# Mutations in a minibinder against MraZ

The target was the transcriptional regulator MraZ from Shewanella denitrificans.

Target sequence: MFRGASAINMDAKGRIAIPMRYRDQLHVHGTGVIVITIDIQSQCLLIYPLQEWELIEAKLLTLSDTNPVERSFKRRLLGHAHECELDSHGRVLVPPTLRQYAGLDKKAMLVGLLNKFELWDEAAWQQQMDDSQTLIQSQDLSSQDRLADFSL

Starting binder sequence: SRSFSAAELARLRRRLERFFPDAAVDRRMARLRRLGDSDEGRRLARAFRYIEERGGGDPRWYEVLFDALQ

In silico complex, binder last:
Amino acid sequence: MFRGASAINMDAKGRIAIPMRYRDQLHVHGTGVIVITIDIQSQCLLIYPLQEWELIEAKLLTLSDTNPVERSFKRRLLGHAHECELDSHGRVLVPPTLRQYAGLDKKAMLVGLLNKFELWDEAAWQQQMDDSQTLIQSQDLSSQDRLADFSL
Amino acid sequence: SRSFSAAELARLRRRLERFFPDAAVDRRMARLRRLGDSDEGRRLARAFRYIEERGGGDPRWYEVLFDALQ
Repeated sequence: MFRGASAINMDAKGRIAIPMRYRDQLHVHGTGVIVITIDIQSQCLLIYPLQEWELIEAKLLTLSDTNPVERSFKRRLLGHAHECELDSHGRVLVPPTLRQYAGLDKKAMLVGLLNKFELWDEAAWQQQMDDSQTLIQSQDLSSQDRLADFSL
Repeated sequence: SRSFSAAELARLRRRLERFFPDAAVDRRMARLRRLGDSDEGRRLARAFRYIEERGGGDPRWYEVLFDALQ
């Protein structure tokens, strides 16, 4: 499982190096193949090990093709999905259209979220952290359904 | 895409019985029978075929269908 945030650099070709501590896990879940797609709500990318992505696809197959929201969700998530392979140095090329979507330049942040990563422009990540803190401070967490009973 | 065949329904029941209580499996199979050749029934059949091509021993694959039926 993936956790923590890692500052990484994107090279001139658009490649990122996956931190060494994650590379074994990516090979256990498959052949070093990952799937990169967009996040639906945020201007960041989602990176899944292939096997985790295939579970997402199985879930997507259960969604309606006639419900407009479910159809749009499937179309956006699947339509931007790219299968990518880590090279022998643990690097992956982020497709140009996805780099444009996330505003990726040189400095990026790779964020572990258990079964996947998020890939952010570094400045956008900092803004997201500031916005998240403001949101949490503005909420009564006891009023949030699943958080009311959640203990740390 | 087509709905579940009888052989596929039998196979799905056997897969679910490995991981979930019999009563919960019975309820899901009954619901799936009621769905029949509906759009939802055909979507679940497609999901099952997808899972069978890739699944092997990880219960998370069959939990997808178990949860979709309840």

All structures and binding outcomes described here were predicted by computation, and none was measured.

Step 1. R46Q in binder helix 3 and V64I in helix 4 gave a better predicted binder, which became the parent sequence. Gln46 lay against target Leu61, as the arginine had. Ile64 kept the valine's contacts with target Ala58 and Lys59 and also reached Leu55, while binder Arg43 lost a hydrogen bond to the backbone of target Thr62. The isoleucine's extra carbon plausibly buried more hydrophobic surface, though the two mutations were not tested separately.

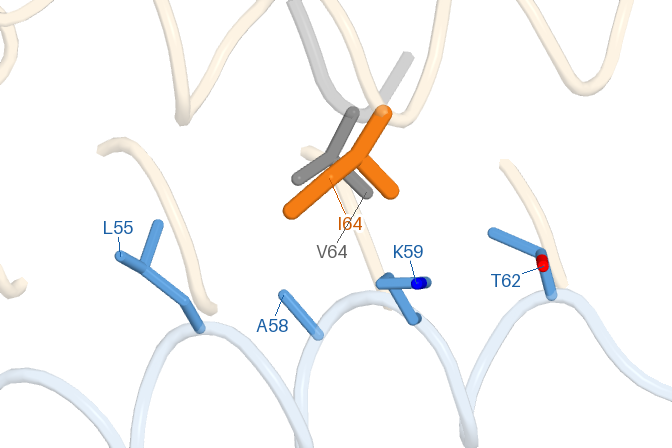
V64I beside target Leu55, Ala58, Lys59 and Thr62, with the old side chain in gray, the new one in orange and the target's residues in blue. In every panel, a dashed line is a polar contact in that particular model; some don't hold up in repeat predictions, and the text doesn't count them.

Step 2. With I51L in helix 3 and I64L in helix 4, predicted binding was much weaker. In the parent sequence, Ile51 rested on target Ala58, and Ile64 on Leu55, Ala58 and Lys59. The variant could not be placed reliably on the target and was dropped. Leucine matches isoleucine in size but branches farther from the backbone, so shape appeared to matter at one or both positions.

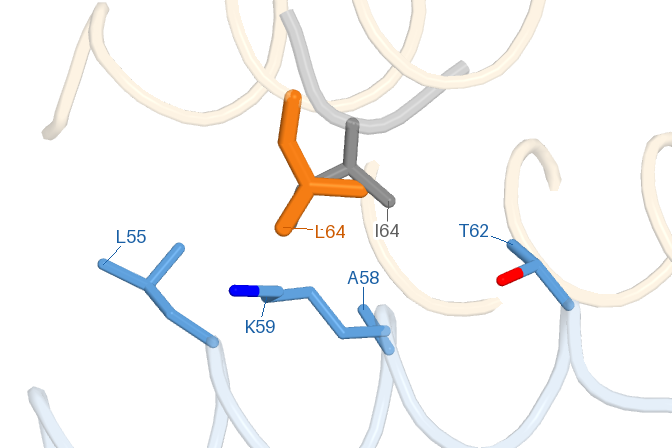
I64L with target Leu55, Ala58, Lys59 and Thr62.

Step 3. R14A in helix 1 and L44I in helix 3 scored about level with the parent sequence and were not kept. Binder position 14 had no consistent target contact as either residue. Ile44 touched target Thr62 just as Leu44 had, suggesting that this contact could accept either hydrophobic shape.

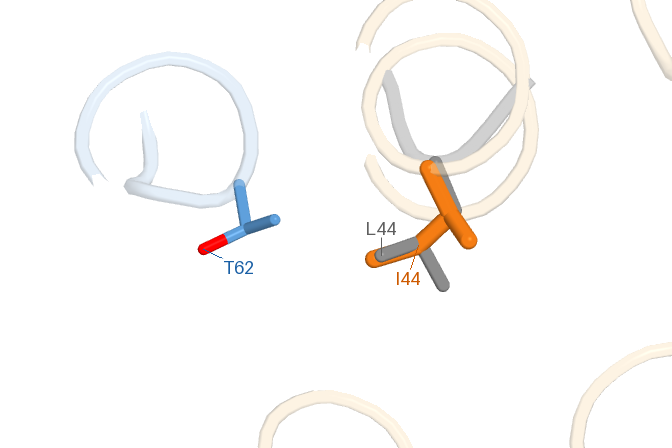
L44I next to target Thr62.

Step 4. The predicted effect of W61Y, I64K and A68S, all in helix 4, was strongly negative, and the parent sequence was retained. Binder Trp61 had covered target Glu54, Leu55 and Ala58, with Ile64 alongside, and binder Ala68 had met target Thr62. No dependable binding arrangement emerged for the variant. All three replacements were more polar, and a lysine at 64 would bring positive charge to a hydrophobic contact beside target Lys59, a possible cause of the loss.

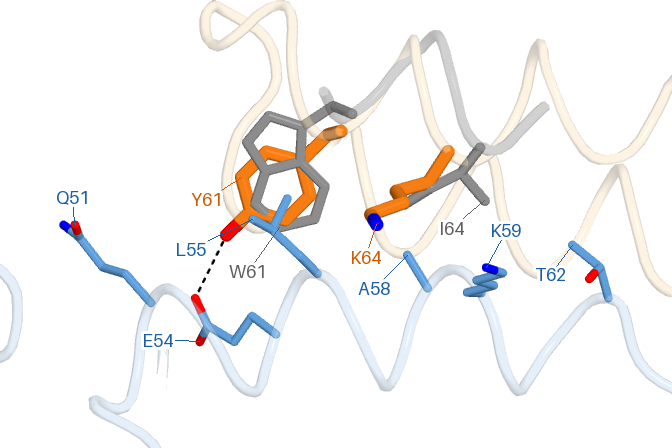
W61Y and I64K with target Gln51, Glu54, Leu55, Ala58, Lys59 and Thr62.

Step 5. R43E and A47G in helix 3 made a far poorer predicted binder and were discarded. Binder Arg43 had hydrogen-bonded to the backbone of target Leu63 and lain along Leu63 and Ser64 in the target's loop. Binder Ala47 had only grazed target Ala58, Leu61 and Thr62. The variant's placement was uncertain. Glutamate cannot donate hydrogen bonds as arginine does, and glycine tends to destabilize helices, so either mutation could have contributed.

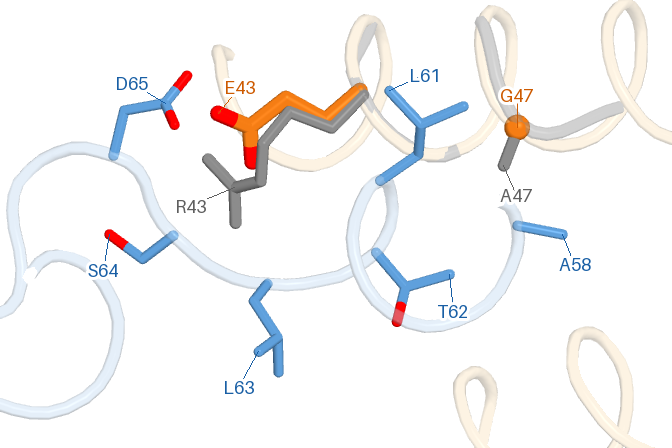
R43E and A47G, superimposed on the parent sequence's pose, with target Ala58, Leu61, Thr62, Leu63, Ser64 and Asp65.

Step 6. The loop mutations S5T and G56M, together with R14A in helix 1, scored below the parent sequence and were not adopted. None of these binder positions made a lasting target contact before or after, so the contacts did not explain the decline.

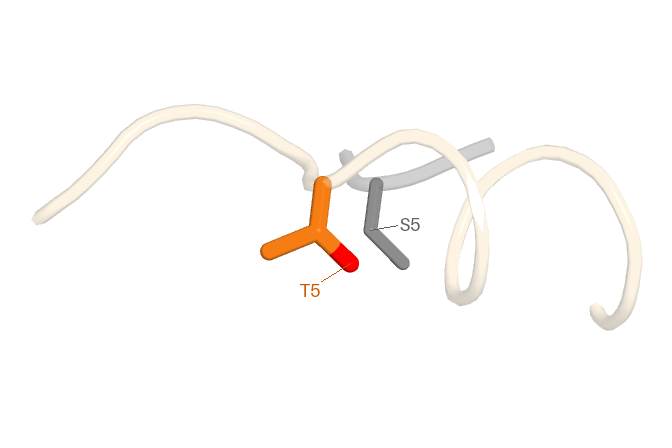
S5T, with no target residue near enough to be drawn.

Step 7. R43Y and Y50N, both in helix 3, were expected to hurt binding greatly and were rejected. Binder Tyr50 had stretched across target Glu54, Glu57, Ala58 and Leu61 and formed a hydrogen bond with Glu57. The modelled variant had no trustworthy position on the target. Asparagine was probably too small to replace the ring's broad contact, but the simultaneous removal of Arg43 from beside the target's loop could also have been responsible.

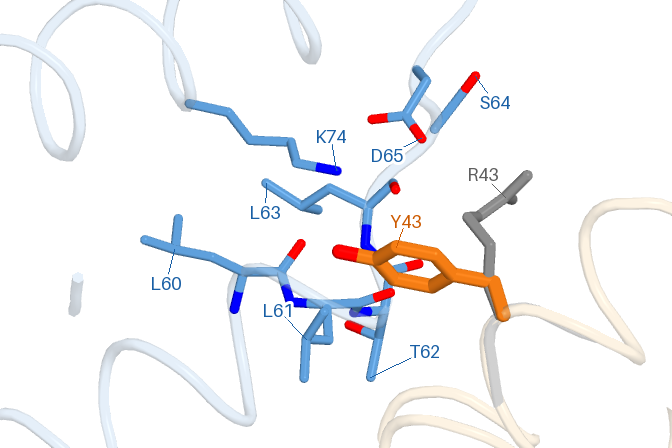
R43Y, overlaid on the parent sequence's pose, with nearby target residues including Leu61, Thr62, Leu63 and Ser64.

Step 8. Predicted binding was much weaker with R54H in helix 3 and I64D in helix 4, so the parent sequence stood. Binder Arg54 had leaned against target Glu54 and formed a salt bridge with it, which a shorter, mostly neutral histidine would struggle to maintain. Asp64 would put a charge against hydrophobic target Leu55 and Ala58. Both explanations remained inferences, since the new complex could not be modelled with confidence.

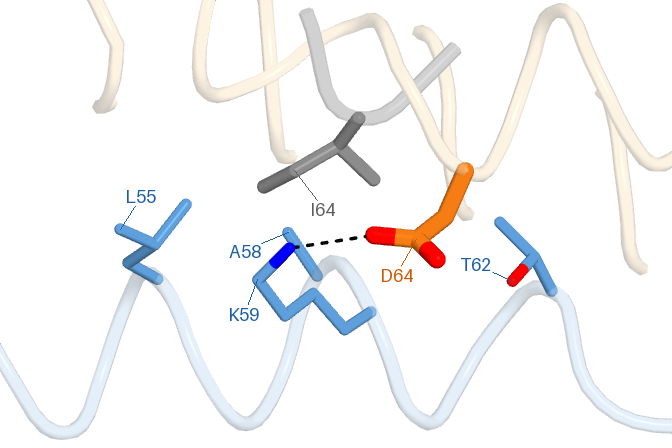
I64D near target Leu55, Ala58, Lys59 and Thr62.

Step 9. A variant with Q46Y and R54K in helix 3 scored far below the parent sequence and was set aside. Tyr46 still touched target Leu61, and Lys54 preserved both the contact and the salt bridge with target Glu54. These unchanged pairings left the large drop unexplained, but keeping the positive charge at binder position 54 was not enough to protect this variant.

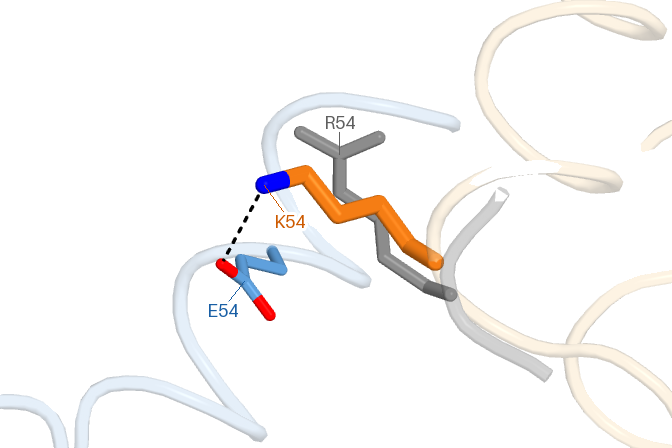
R54K beside target Glu54.

Step 10. G56M in the loop before helix 4 and W61A within that helix had a positive predicted effect, and both entered the parent sequence. Binder Trp61 had covered target Glu54, Leu55 and Ala58, whereas Ala61 only brushed Leu55. Met56 now settled against Glu54 and Leu55, where the glycine had made no regular contact. Binder Arg43 regained its hydrogen bond to the backbone of target Thr62, and binder Ala68 lost contact with that threonine. Met56 had not engaged the target in step 6, when Trp61 was present, so removing the bulky ring probably made room for the flexible methionine.

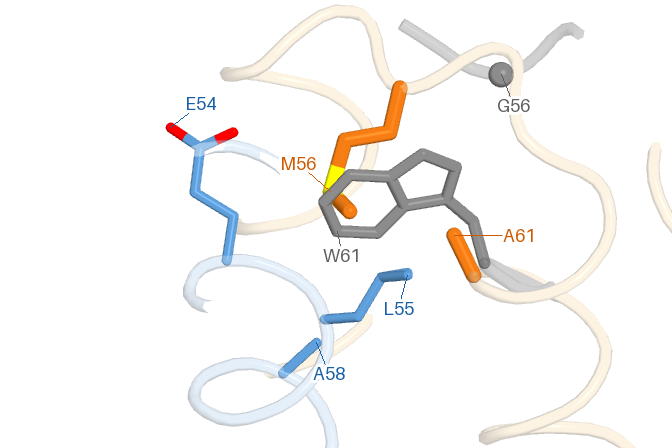
W61A and G56M with target Glu54, Leu55 and Ala58.

Step 11. L9Q and E17A in helix 1, with G41A in helix 3, were expected to help, and all were carried forward. None of the three positions held a target contact before or after, and the only interface change was that binder Gln46 largely withdrew from target Leu61. The contacts therefore offered no reason for the gain. Alanine favors helices, so a steadier binder fold was one possibility.

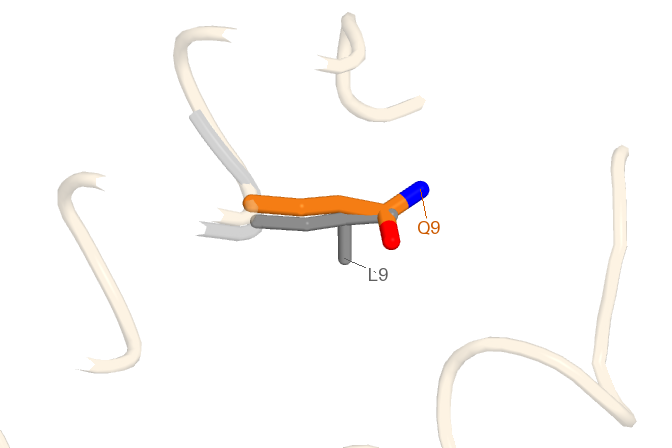
L9Q, with no target residue within drawing distance.

Step 12. Combining the loop mutation D58N with I64W in helix 4 produced a far poorer predicted binder, which was not kept. Asn58 removed a negative charge close to target Glu52 and made only faint contact with Gln51, Glu52 and Leu55. Trp64 touched target Leu55, Lys59 and Thr62 but gave up Ala58. Elsewhere, binder Arg43 lost its hydrogen bond to the backbone of target Leu63, and binder Leu44 and Met56 parted from target Thr62 and Leu55, respectively. The large ring may have shifted the interface, outweighing any relief of charge repulsion.

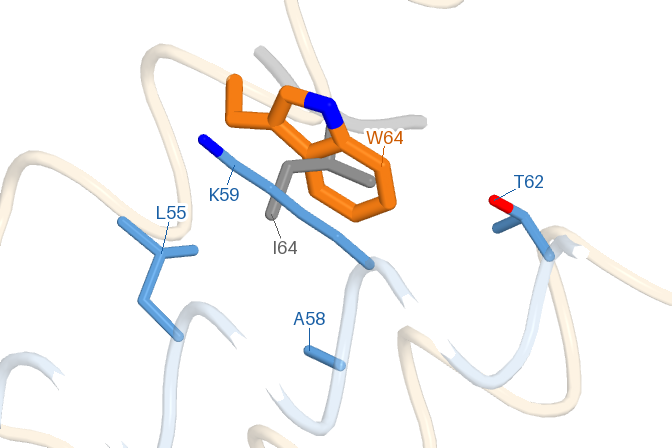
I64W with target Leu55, Ala58, Lys59 and Thr62.

Step 13. For A47I and I51L in helix 3, the predicted effect was strongly negative, and neither was retained. Ile47 pressed against target Leu61 and Thr62, which the alanine had scarcely reached, while Leu51 kept little of the contact with target Ala58. Binder Arg43 lost its hydrogen bonds to the backbone of target Thr62 and Leu63, along with its packing against Leu63. Added bulk at 47 may have held the helix away from the target's loop, although I51L had also been part of the large drop in step 2.

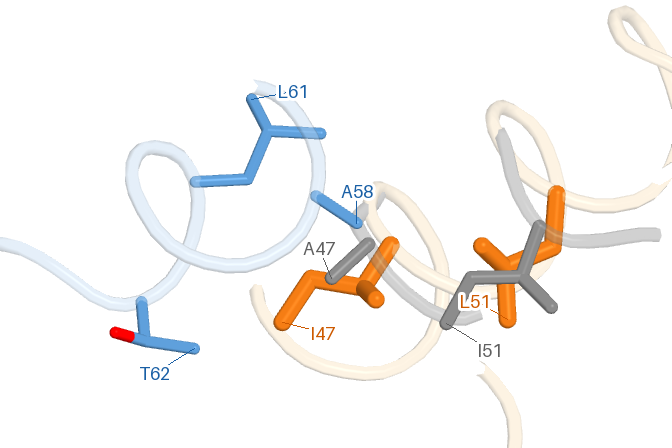
A47I and I51L beside target Ala58, Leu61 and Thr62.

Step 14. S3A in the N-terminal loop and E53A in helix 3 left predicted binding essentially unchanged, and the parent sequence stayed as it was. Neither binder position engaged the target consistently in either form, in keeping with the neutral result.

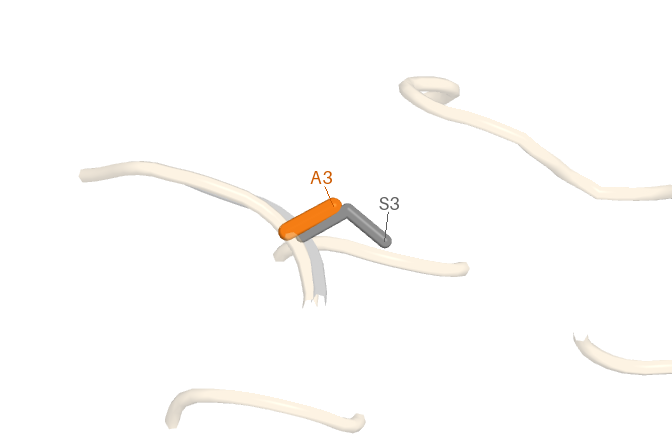
S3A, with no target residue close enough to show.

Step 15. Q46V in helix 3 and I64Y in helix 4 scored far below the parent sequence and were dropped. Val46 made fuller contact with target Leu61 than the glutamine had. Tyr64 retained target Leu55 and Lys59 but lost Ala58, as the tryptophan had in step 12. This suggested that aromatic rings fitted the site poorly, though a cost from Val46 could not be excluded.

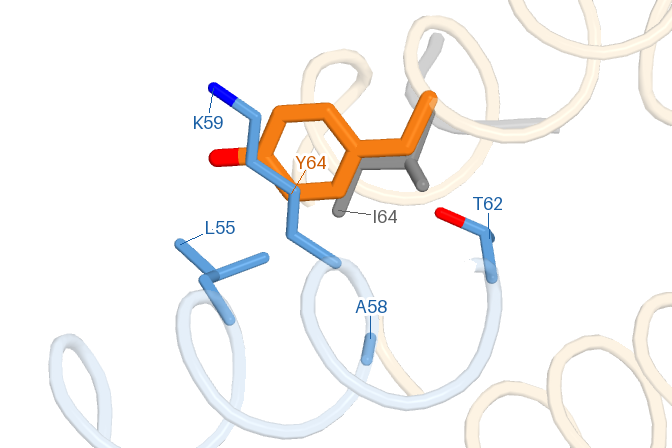
I64Y next to target Leu55, Ala58, Lys59 and Thr62.

Step 16. The helix 4 mutations A61Y and I64V made predicted binding much weaker and were not adopted. Tyr61 hydrogen-bonded to the backbone of target Gln51 and lay against Glu54 and Leu55, while binder Met56 lost its hold on Leu55. Val64 reached only target Lys59, leaving Leu55 and Ala58. The tyrosine seemed to compete with Met56 for the same surface, and its new hydrogen bond did not rescue the pair.

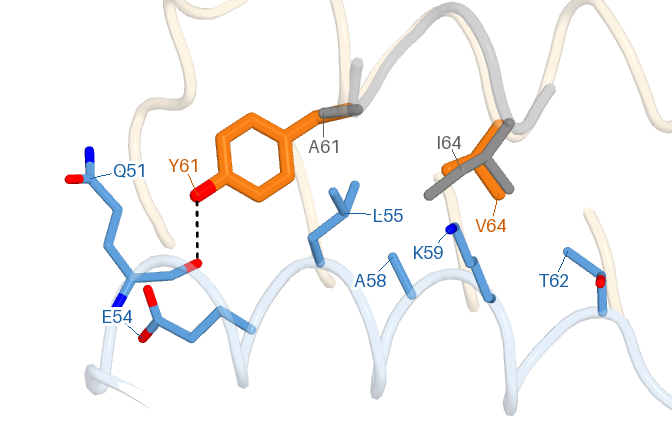
I64V and A61Y with target Gln51, Glu54, Leu55, Ala58, Lys59 and Thr62.

Step 17. F19H in helix 1 with I64V in helix 4 gave a poorer predicted binder, leaving the parent sequence in place. Binder position 19 had no stable target contact either way, and Val64 again kept target Lys59 while losing Leu55 and Ala58. This supported the value of the isoleucine's extra carbon, although replacing Phe19 might also have affected the binder's fold.

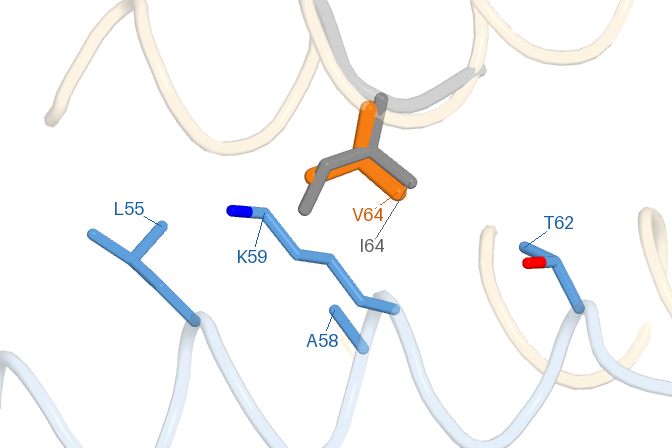
I64V beside target Leu55, Ala58, Lys59 and Thr62.

Step 18. L12F in helix 1 and the loop mutations M56G and Q70N were expected to hurt binding severely and were discarded. Binder positions 12 and 70 had no persistent target contacts, whereas Gly56 gave up the methionine's contacts with target Glu54 and Leu55. Binder Leu44 also lost target Thr62, and binder Gln46 returned to target Leu61. With Trp61 already gone, removing Met56 probably left their patch poorly covered, though that mutation was not isolated.

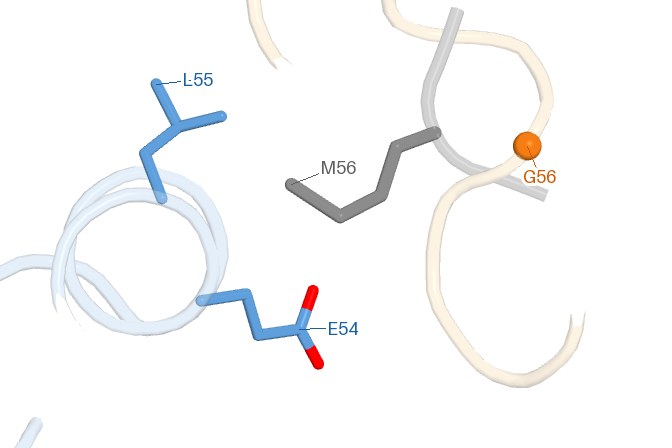
M56G with target Glu54 and Leu55.

Step 19. R43W, L44E and R54G in helix 3 had a strongly negative predicted effect and were not kept. Together they removed the arginine that hydrogen-bonded to the backbone of target Thr62 and Leu63, the leucine against Thr62, and the salt-bridge partner of target Glu54. No reliable bound arrangement was found, so the cost could not be traced to any one loss.

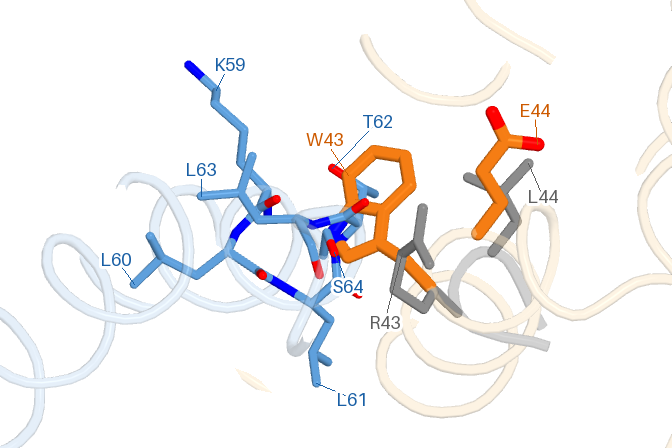
R43W and L44E, placed on the parent sequence's pose, with target Lys59, Leu60, Leu61, Thr62, Leu63 and Ser64.

The best design overall was the parent sequence established in step 11, carrying L9Q, E17A, G41A, R46Q, G56M, W61A and V64I. It was a far better predicted binder than the starting design, and its interface was modelled with confidence.

Final binder sequence: SRSFSAAEQARLRRRLARFFPDAAVDRRMARLRRLGDSDEARRLAQAFRYIEERGMGDPRAYEILFDALQ

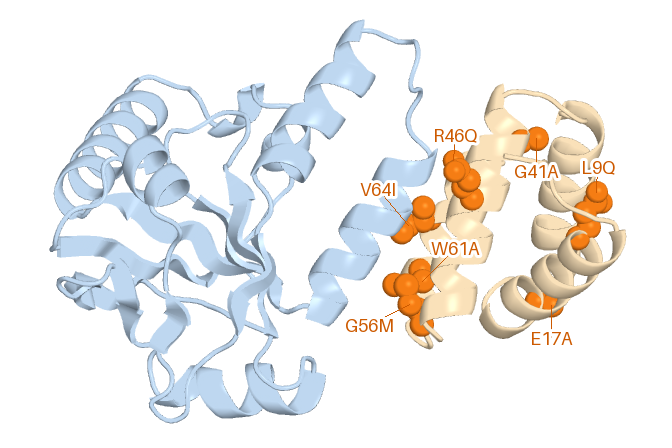
The whole final complex, with the target in pale blue, the binder in pale orange and the side chains that differ from the start as orange spheres.

The predictions favored a binder that covered the target helix around Leu55, Ala58 and Leu61 with closely fitting hydrophobic side chains. Isoleucine was preferred at binder positions 51 and 64, with Tyr50 lying across the helix and hydrogen-bonding to target Glu57. Methionine at binder position 56 covered target Glu54 and Leu55 when paired with a small residue at 61. Around this center, binder Arg43 bonded to the backbone of target Thr62 and Leu63, and either leucine or isoleucine at 44 met Thr62. Binder Arg54 and Arg60 formed salt bridges with target Glu54 and Glu52, respectively, although Arg60 was never varied.

The predictions disfavored variants with charged or aromatic residues at binder position 64, and even those with leucine or valine there. They also went against leucine at 51, glycine or isoleucine at 47, a large ring at 61 alongside Met56, glycine at 56 alongside Ala61, and replacement of Arg43, Tyr50 or Arg54. Because every step combined mutations, these preferences were inferences, best supported at the repeatedly varied position 64.